# Editing a minibinder against a DUF952 protein

The starting design is a 77-residue, three-helix minibinder that rests mainly its first and third helices against a DUF952 domain-containing protein from the Terrabacteria group. Every structure and outcome here is a computational prediction, not an assay result.

Target sequence: METYHRESAAAREAGITYHLVPVPVWEAAKSTEWYTPEAYEADGFIHCTNGIDQLVDVATMFYVADDREFRVLVLDVSSINSDIRYDDDGQLFPHIYGPLNTSAVVGEFAVSRLDDGTFLSINR

Starting binder: QTIDELKAFLEELKERFRERRRRGGGSGRGRLRWVAKAREELRDIVRSLRSRKRSPEEQAEIDEIVSRAERVLAFML

This is the structural model for those sequences.
């Protein structure tokens, strides 16, 4: 049916999820035990996305005007210490209710952008 | 005209998400209540649009905008 539902199923089957973070924020946090994103206090949780195509589309919708470089963190869900919830239909956007233990980060990669700020999906 | 209403609705959702973050957020109940109201509004717009015949190209545009609006709301949920 929908591409993003297939991506969500694949991420959930692999036991991973993705989190978008500005490079300077991650560089400051990656050597610490616990991480919270800049919007953590405002949101009440950490946003994750189950799929790269879905993540870049959402990033463009909300972060197009933020001209910093961004990283995508690959999270091992079974290693996340805080409560993680999959409350939306399709389980596209997990939310972590608490700080993220940085030991759950099992990978990271850069995200390319157009000059107008559009985030690009890169097939791996 | 009604497609323009859907486009404006999507832009309003994105701006309200940014406003919520700028204000430092609010209660979880306030967020969930807002999402529920916005989902109801989206449903009403979609119902209005689906009562009319249109080209496949117009339908594809509507489906894409609806998909984006629903994902904004799901991202906030």
């Amino acid at each position: 049916m929908e591409t993003y539902h297939r991506e969500s199923a694949a991420a959930r089957e692999a036991g991973i999820t993705y989190h978008l973070v500005p490079v300077p924020v991650w560089e400051a946090a990656k050597s610490t035990e616990w991480y919270t994103p800049e919007a953590y206090e405002a949101d009440g949780f950490i946003h994750c996305t189950n799929g790269i195509d879905q993540l870049v589309d959402v990033a463009t919708m909300f972060y197009v005007a933020d001209d910093r470089e961004f990283r995508v963190l690959v999270l091992d869900v079974s290693s996340i210490n805080s409560d993680i919830r999959y409350d939306d239909d399709g389980q596209l956007f997990p939310h972590i209710y608490g700080p993220l233990n940085t030991s759950a980060v099992v990978g990271e990669f850069a995200v390319s952008r157009l000059d107008d700020g559009t985030f690009l999906s890169i097939n791996r | 005209q009604t497609i323009d209403e859907l486009k404006a609705f999507l832009e309003e959702l994105k701006e309200r998400f940014r406003e919520r973050r700028r204000r430092g957020g609010g209660s979880g109940r306030g967020r969930l209540r807002w999402v529920a109201k916005a989902r109801e509004e989206l449903r009403d717009i979609v119902r209005s649009l689906r009562s009319r015949k249109r080209s496949p190209e117009e339908q594809a545009e509507i489906d894409e905008i609806v998909s984006r609006a629903e994902r904004v709301l799901a991202f906030m949920l």

On the binder's helix 3, Phe75 sits among target His47, Val58, Phe62 and Phe93, while Arg68 and Arg71 form salt bridges with target Asp57. Helix 1 lies across target Met61 and Phe62 and extends Arg21 to target Asp43 and Tyr63.

Each candidate applies script-chosen edits to the parent sequence, meaning the best binder so far.

## K14I and R31W

Binder Lys14, on helix 1, rests against target Met61, and Arg31, on helix 2, against target Phe45. With isoleucine and tryptophan in their places, the candidate is expected to bind about as well as the parent sequence, which stays. Ile14 reaches both target Met61 and Phe62, but Trp31 finds no lasting partner, so a gain and a loss may cancel.

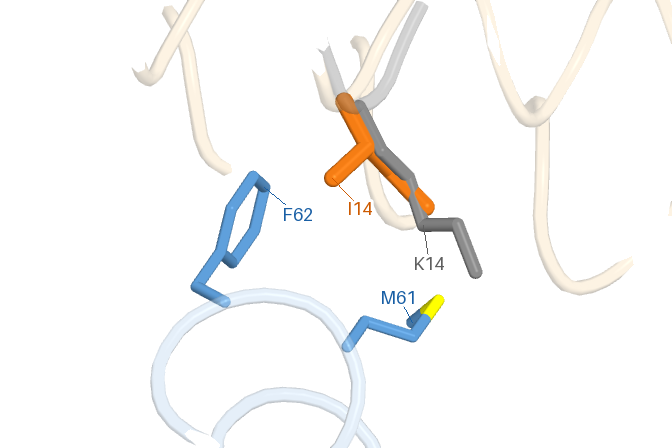
K14I beside target Met61 and Phe62, with the old side chain in gray, the new one in orange and target residues in blue. Throughout, dashed lines are the polar contacts of just the one model drawn; the discussion ignores those that don't recur across predictions.

## R18K, R20Q and F75V

On helix 1, binder Arg18 hydrogen bonds to the backbone of target Met61, and Arg20 grazes target Ala42. They become lysine and glutamine, while Phe75, in its largely aromatic pocket, becomes valine. A far weaker binder is expected. The candidate cannot be placed reliably on the target. Valine probably underfills the pocket, though the other edits may contribute.

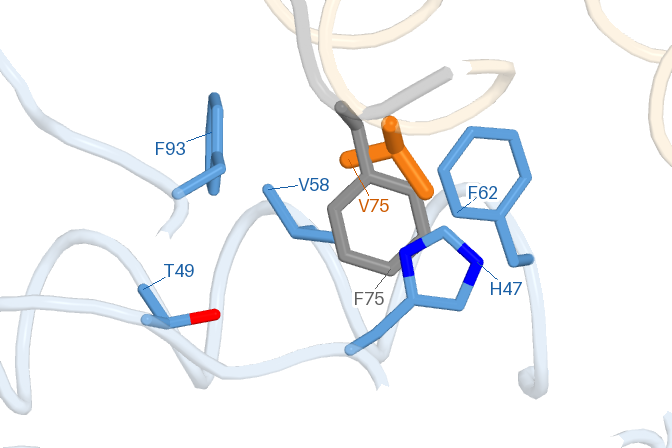
F75V, with the variant laid onto the earlier pose, among target His47, Thr49, Val58, Phe62 and Phe93.

## K14I and R71L

Isoleucine again replaces binder Lys14 beside target Met61. Leucine replaces Arg71, which lies against target Tyr4 and Phe93, hydrogen bonds to Gln54 and pairs with Asp57. This candidate is expected to be a stronger binder and becomes the parent sequence.

Leu71 gives up the polar links and nestles among target Tyr4, Val58, Met61 and Phe93, while Ile14 adds target Phe62. This greasy patch seems to suit leucine better than a charged side chain, although neither edit is tried alone.

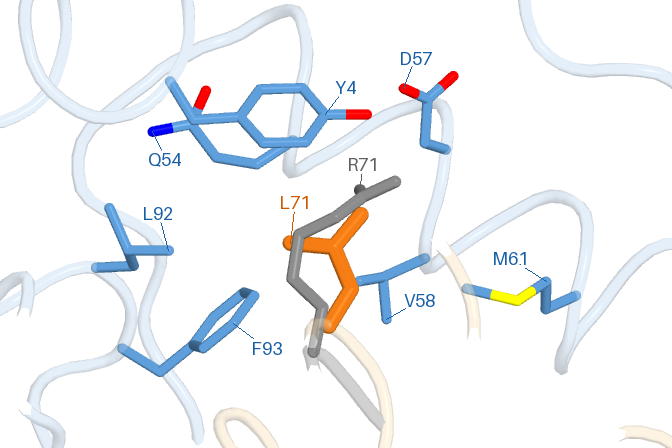
R71L among target Tyr4, Gln54, Asp57, Val58, Met61 and Phe93.

## L71W and F75N

Binder Leu71 and Phe75 lie a helical turn apart and share target Val58 and Phe93. Changing them to tryptophan and asparagine is expected to give a much weaker binder. Trp71 spreads to target Met1 and Asp57, while Asn75 hydrogen bonds to target His47 but loses Val58 and Phe62. Polar bonding probably cannot repay the loss of a buried ring, and tryptophan's bulk may also cost something.

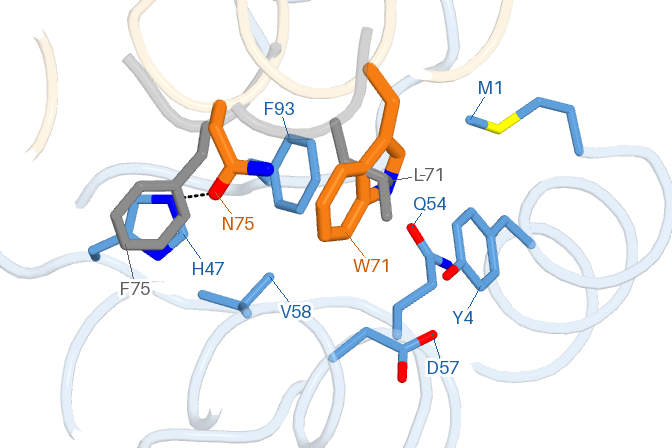
L71W and F75N with target Met1, Tyr4, His47, Asp57, Val58 and Phe93.

## R18M and R21H

Methionine replaces binder Arg18, which bonds to the target's Met61 backbone. Histidine replaces Arg21, which touches target Ala39 and Ala42, pairs with Asp43 and hydrogen bonds to Tyr63. Predicted binding is essentially unchanged, and neither edit is kept. Met18 leans on target Phe62, and His21 hydrogen bonds to both target Asp43 and Tyr63, suggesting that these links can stand in for the salt bridge.

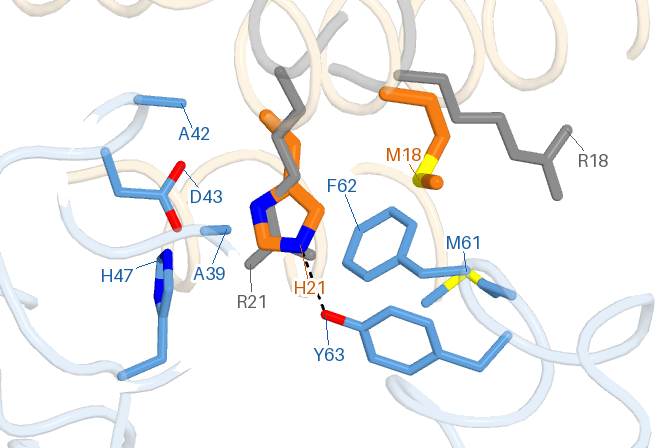
R21H and R18M near target Ala39, Asp43, Met61, Phe62 and Tyr63.

## L10K and R18I

On helix 1, binder Leu10 only brushes target Met61, whose backbone accepts the hydrogen bond from binder Arg18. With lysine at 10 and isoleucine at 18, a stronger binder is expected, and both edits carry forward.

Lys10 makes no stable target contact and Ile18 just skims target Phe62, so their own contacts do not explain the gain. Binder Arg68 now engages target Tyr4 and Asp57, hinting at an indirect effect on how the helices sit.

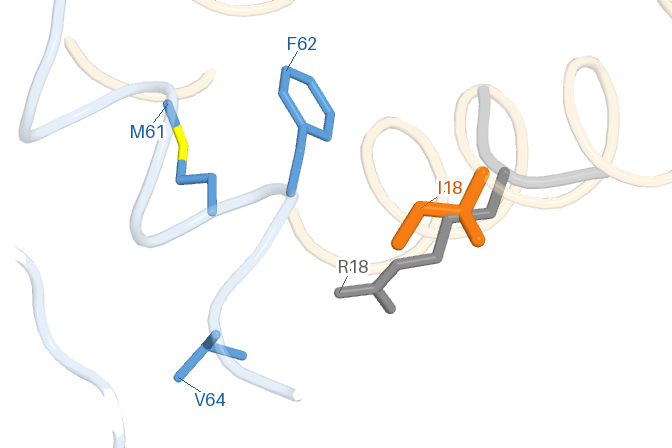
R18I beside target Met61, Phe62 and Val64.

## D44Q and F75Y

Binder Asp44, on helix 2 and without a regular target partner, becomes glutamine, and the pocket-filling Phe75 becomes tyrosine. The candidate is expected to be a comparable binder, so the parent sequence stands. Gln44 stays out of the interface. Tyr75 keeps the same neighbors and adds a backbone hydrogen bond to target His95, so the pocket apparently has room for a hydroxyl.

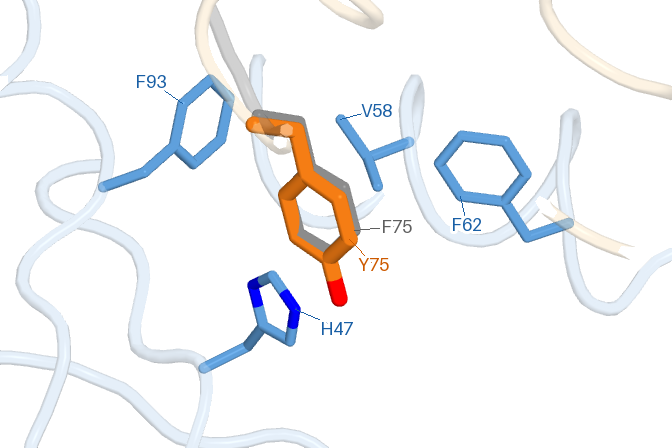
F75Y among target His47, Val58, Phe62 and Phe93.

## S67D and F75Y

The same tyrosine edit now comes with aspartate in place of binder Ser67, a helix 3 residue in light contact with target Met1 and Tyr4. Expected binding holds level, and the edits are set aside. Asp67 settles against target Met1 and Tyr75 repeats its contacts, with no evident net benefit.

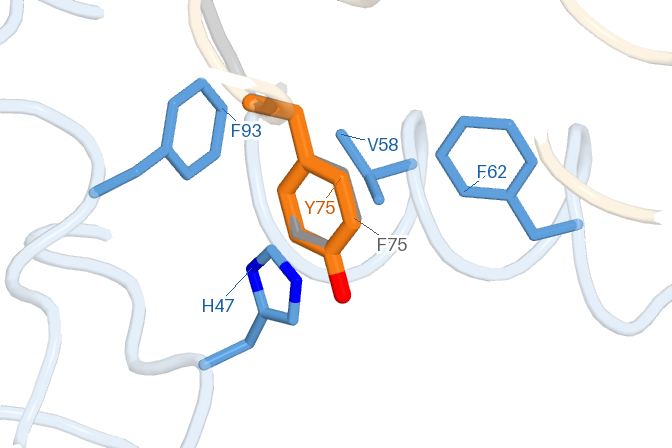
F75Y surrounded by target His47, Val58, Phe62 and Phe93.

## L71F and F75I

Phenylalanine replaces binder Leu71, which touches target Tyr4, Val58, Met61 and Phe93, and isoleucine replaces Phe75 in the adjoining pocket. The result is expected to be a far weaker binder. Phe71 picks up target Met1 but loses Val58 and Met61, and Ile75 no longer reaches target His47. Both positions remain hydrophobic, so shape appears to matter as well as greasiness.

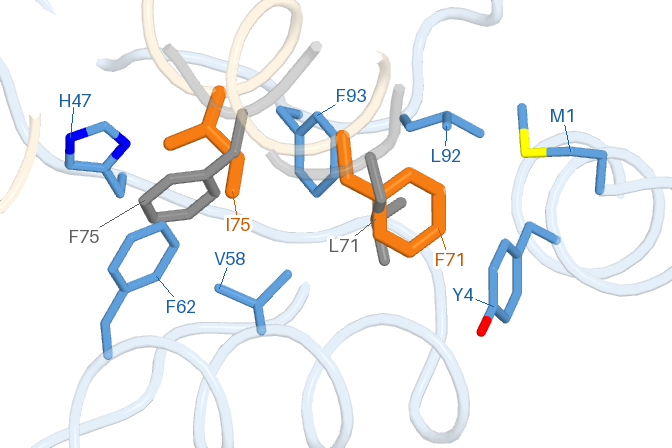
L71F and F75I with target Met1, Tyr4, His47, Val58, Phe62 and Phe93.

## R68H, F75Y and L77Q

Binder Arg68, which engages target Tyr4, Asp57 and Met61, becomes histidine. Phe75 becomes tyrosine, and the terminal Leu77, lying against target Asp88, becomes glutamine. Together they are expected to make a stronger binder, which takes over as the parent sequence.

His68 retains only target Met61, Tyr75 fills the same pocket, and Gln77 hydrogen bonds to the backbone of target Asp87. Glutamine plausibly suits that acidic loop better than leucine. Since F75Y brings no gain in its earlier pairings, the other edits are likelier contributors, but neither is isolated.

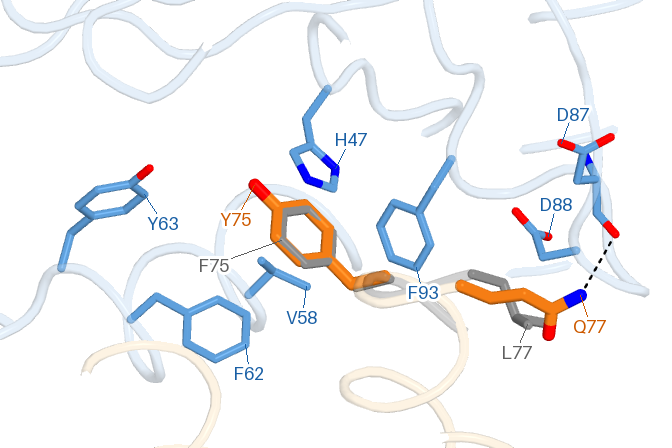
F75Y and L77Q with target His47, Val58, Phe62, Asp87, Asp88 and Phe93.

## R21Y and A74Q

Tyrosine replaces binder Arg21, the partner of target Ala39, Asp43 and Tyr63, and glutamine replaces Ala74, which abuts target Phe93. This pair is expected to yield a much weaker binder. Tyr21 hydrogen bonds to target Asp43 but lacks the salt bridge and the Tyr63 link, while Gln74 still meets target Phe93. Binder Ile14 and Phe17 both lose target Phe62, suggesting that helix 1 is less well seated.

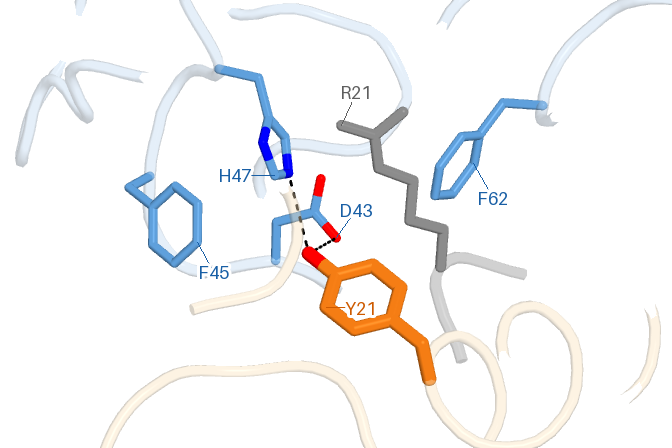
R21Y, with the old binder laid onto the new pose, near target Asp43, Phe45, His47 and Phe62.

## R31E and H68F

Binder Arg31, currently without a persistent target contact, becomes glutamate, and His68, resting on target Met61, becomes phenylalanine. The expectation is a far weaker binder. The contacts offer little explanation, since Glu31 remains unengaged and Phe68 keeps target Met61 while adding Asp57. A negative charge near an acidic target surface could be costly, as could a nonpolar ring covering a carboxylate.

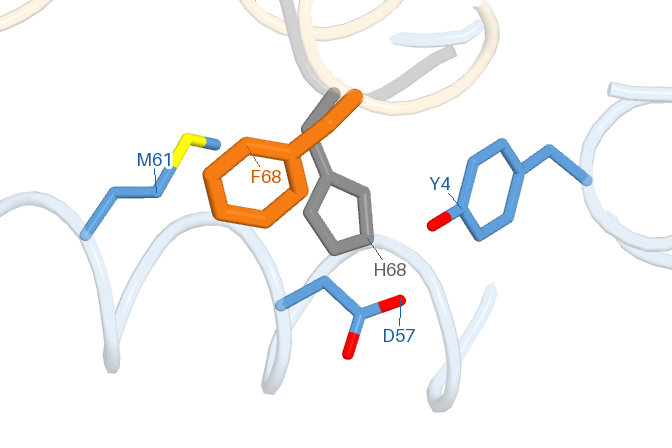
H68F beside target Tyr4, Asp57 and Met61.

## F17P, L71F and Y75W

Binder Phe17, on helix 1 against target Phe62, becomes proline. Leu71 and Tyr75, which share target Val58 and Phe93, grow into phenylalanine and tryptophan. The candidate is expected to be a much weaker binder.

The larger rings keep their neighbors and add others, but the binder shifts, Pro17 loses touch with the target, and Ile14 leaves target Met61 and Phe62. Proline may distort helix 1, and the added bulk may push helix 3 out of position.

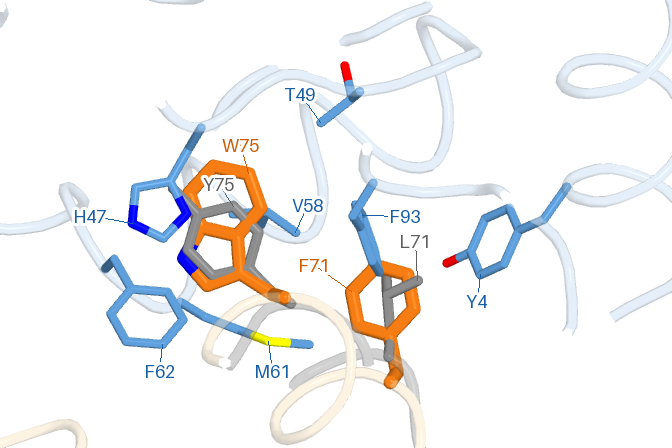
Y75W and L71F among target Tyr4, His47, Thr49, Val58, Met61, Phe62 and Phe93.

## L71P and Y75F

Proline replaces binder Leu71, which contacts target Tyr4, Gln54, Val58, Met61 and Phe93, and Tyr75 reverts to phenylalanine in its pocket. A far weaker binder is predicted. Phe75 sits as it does in earlier designs, whereas Pro71 holds only target Tyr4 and Phe93. Because either ring is tolerated at 75, proline is the likely cause: it covers less surface and interrupts the helix's backbone hydrogen bonding.

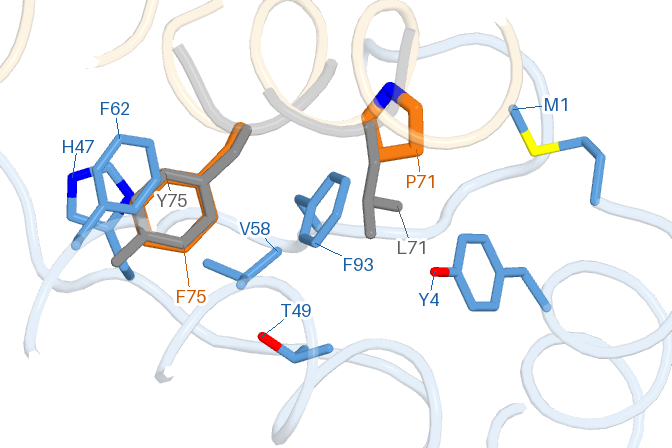
Y75F and L71P with target Tyr4, His47, Val58, Phe62 and Phe93.

## I14F and H68L

Binder Ile14, spanning target Met61 and Phe62, becomes phenylalanine, and His68, also on target Met61, becomes leucine. The candidate is expected to be neither a stronger nor a weaker binder and is not adopted. Phe14 touches only target Met61, and Leu68 moves to target Asp57. Binder Ile18 closes onto target Met61 and Phe62, perhaps making up for the lost packing.

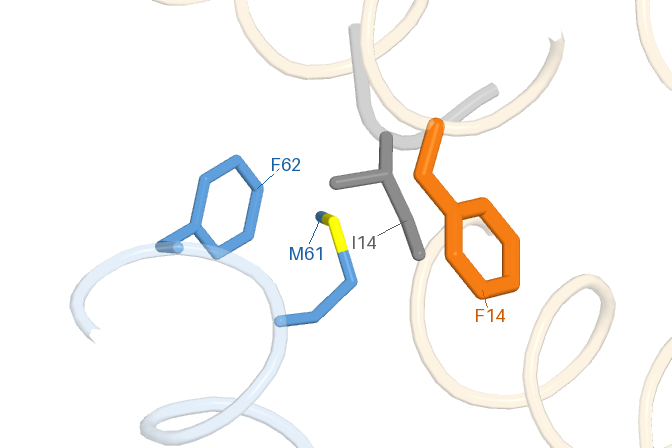
I14F beside target Met61 and Phe62.

## S67T and M76N

Binder Ser67, which touches target Met1 and hydrogen bonds to its backbone, becomes threonine. Met76, at the end of helix 3 with no settled target contact, becomes asparagine. This candidate is expected to be a stronger binder and is the new parent sequence.

Thr67 lies against target Met1 and Tyr4, and Asn76 grazes target His95. Nearby, binder Ala74, Tyr75 and Gln77 gain contacts with target Asp88, His95 and Asp87, respectively. Threonine's extra methyl and a more polar helix end may both help seat helix 3.

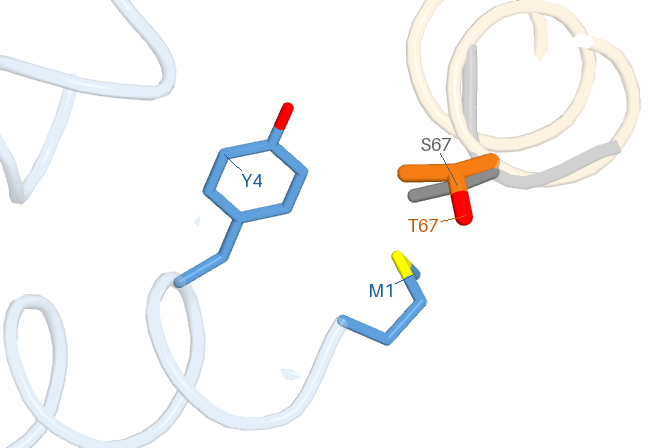
S67T beside target Met1 and Tyr4.

## R21L and R31I

Leucine replaces binder Arg21, linked to target Asp43 and Tyr63, and isoleucine replaces Arg31, which now rests on target Phe45. The edits are expected to produce a much weaker binder. Leu21 keeps only target Ala39, and Ile31 disengages. Since position 31 loses its contact in the R31W candidate without a net penalty, the missing polar bonds at 21 are the likelier explanation.

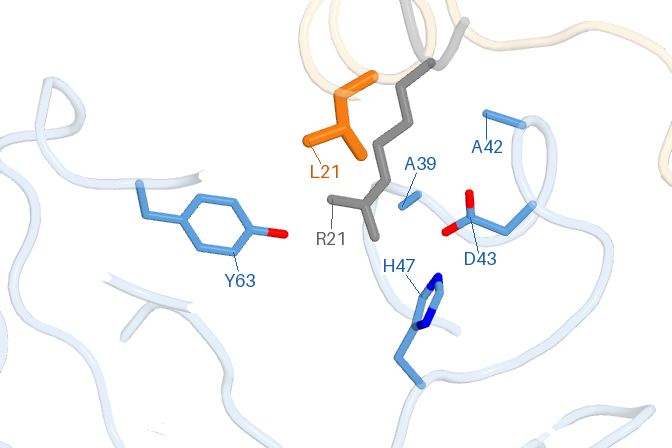
R21L near target Ala39, Ala42, Asp43, His47 and Tyr63.

## I18M and R21E

Binder Ile18, at the fringe of target Met61 and Phe62, becomes methionine, while glutamate reverses the charge of Arg21, the partner of target Asp43 and Tyr63. The candidate is expected to be a far weaker binder. Met18 rests on target Phe62, an arrangement tolerated earlier. Glu21 loses arginine's bonds and puts a negative charge beside target Asp43, so repulsion probably compounds the loss.

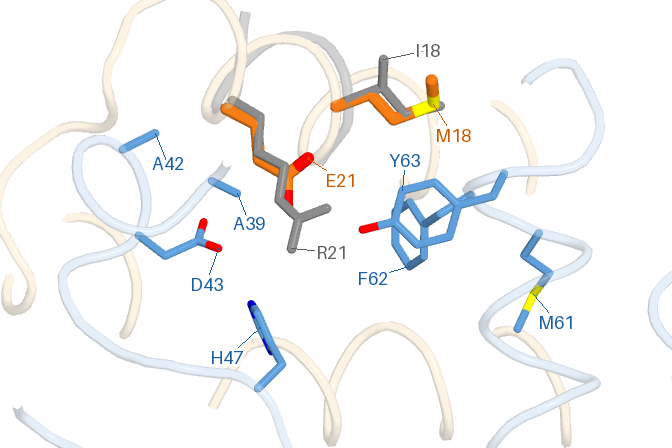
R21E and I18M near target Ala39, Asp43, Met61, Phe62 and Tyr63.

## The resulting design

The best design carries L10K, K14I, R18I, S67T, R68H, R71L, F75Y, M76N and L77Q. It is expected to be a far stronger binder than the starting design, and its interface is modelled with confidence.

Final binder: QTIDELKAFKEELIERFIERRRRGGGSGRGRLRWVAKAREELRDIVRSLRSRKRSPEEQAEIDEIVTHAELVLAYNQ

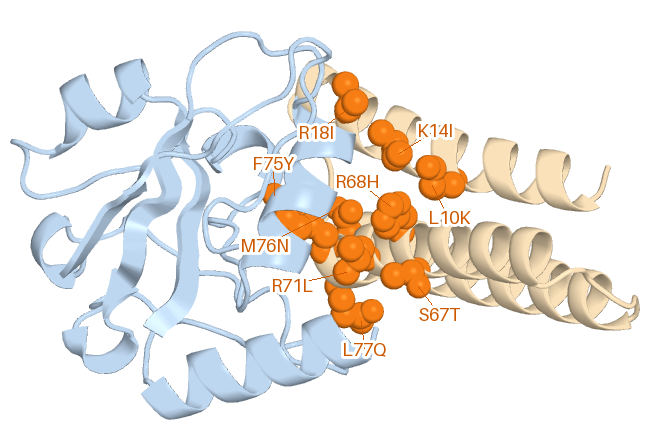
The whole final complex, with the target in pale blue, the binder in pale orange and side chains that differ from the start as orange spheres.

## What this target wants from a binder

The predictions favor a helix that fits closely over target Val58, Met61, Phe62 and Phe93. On the binder, that means phenylalanine or tyrosine at 75, reaching target His47, and leucine at 71, supported by Val72 and Ala74. Binder Ile14 and Phe17 cover the same patch from helix 1.

Beside this hydrophobic center, the models favor a residue at binder position 21 that bonds to both target Asp43 and Tyr63, as arginine and histidine do. At the rim, polar binder residues such as Thr67, His68 and Gln77 accompany predicted gains, though each arrives with other edits.

The predictions argue against proline within the contacting helices, against valine, isoleucine, asparagine or tryptophan at binder position 75, against large rings at 71, and against leucine, tyrosine or glutamate at 21. Glutamate at 31 paired with phenylalanine at 68 is also disfavored. All of these warnings come from combined edits, so they are firmest where several candidates agree, as at positions 21 and 75.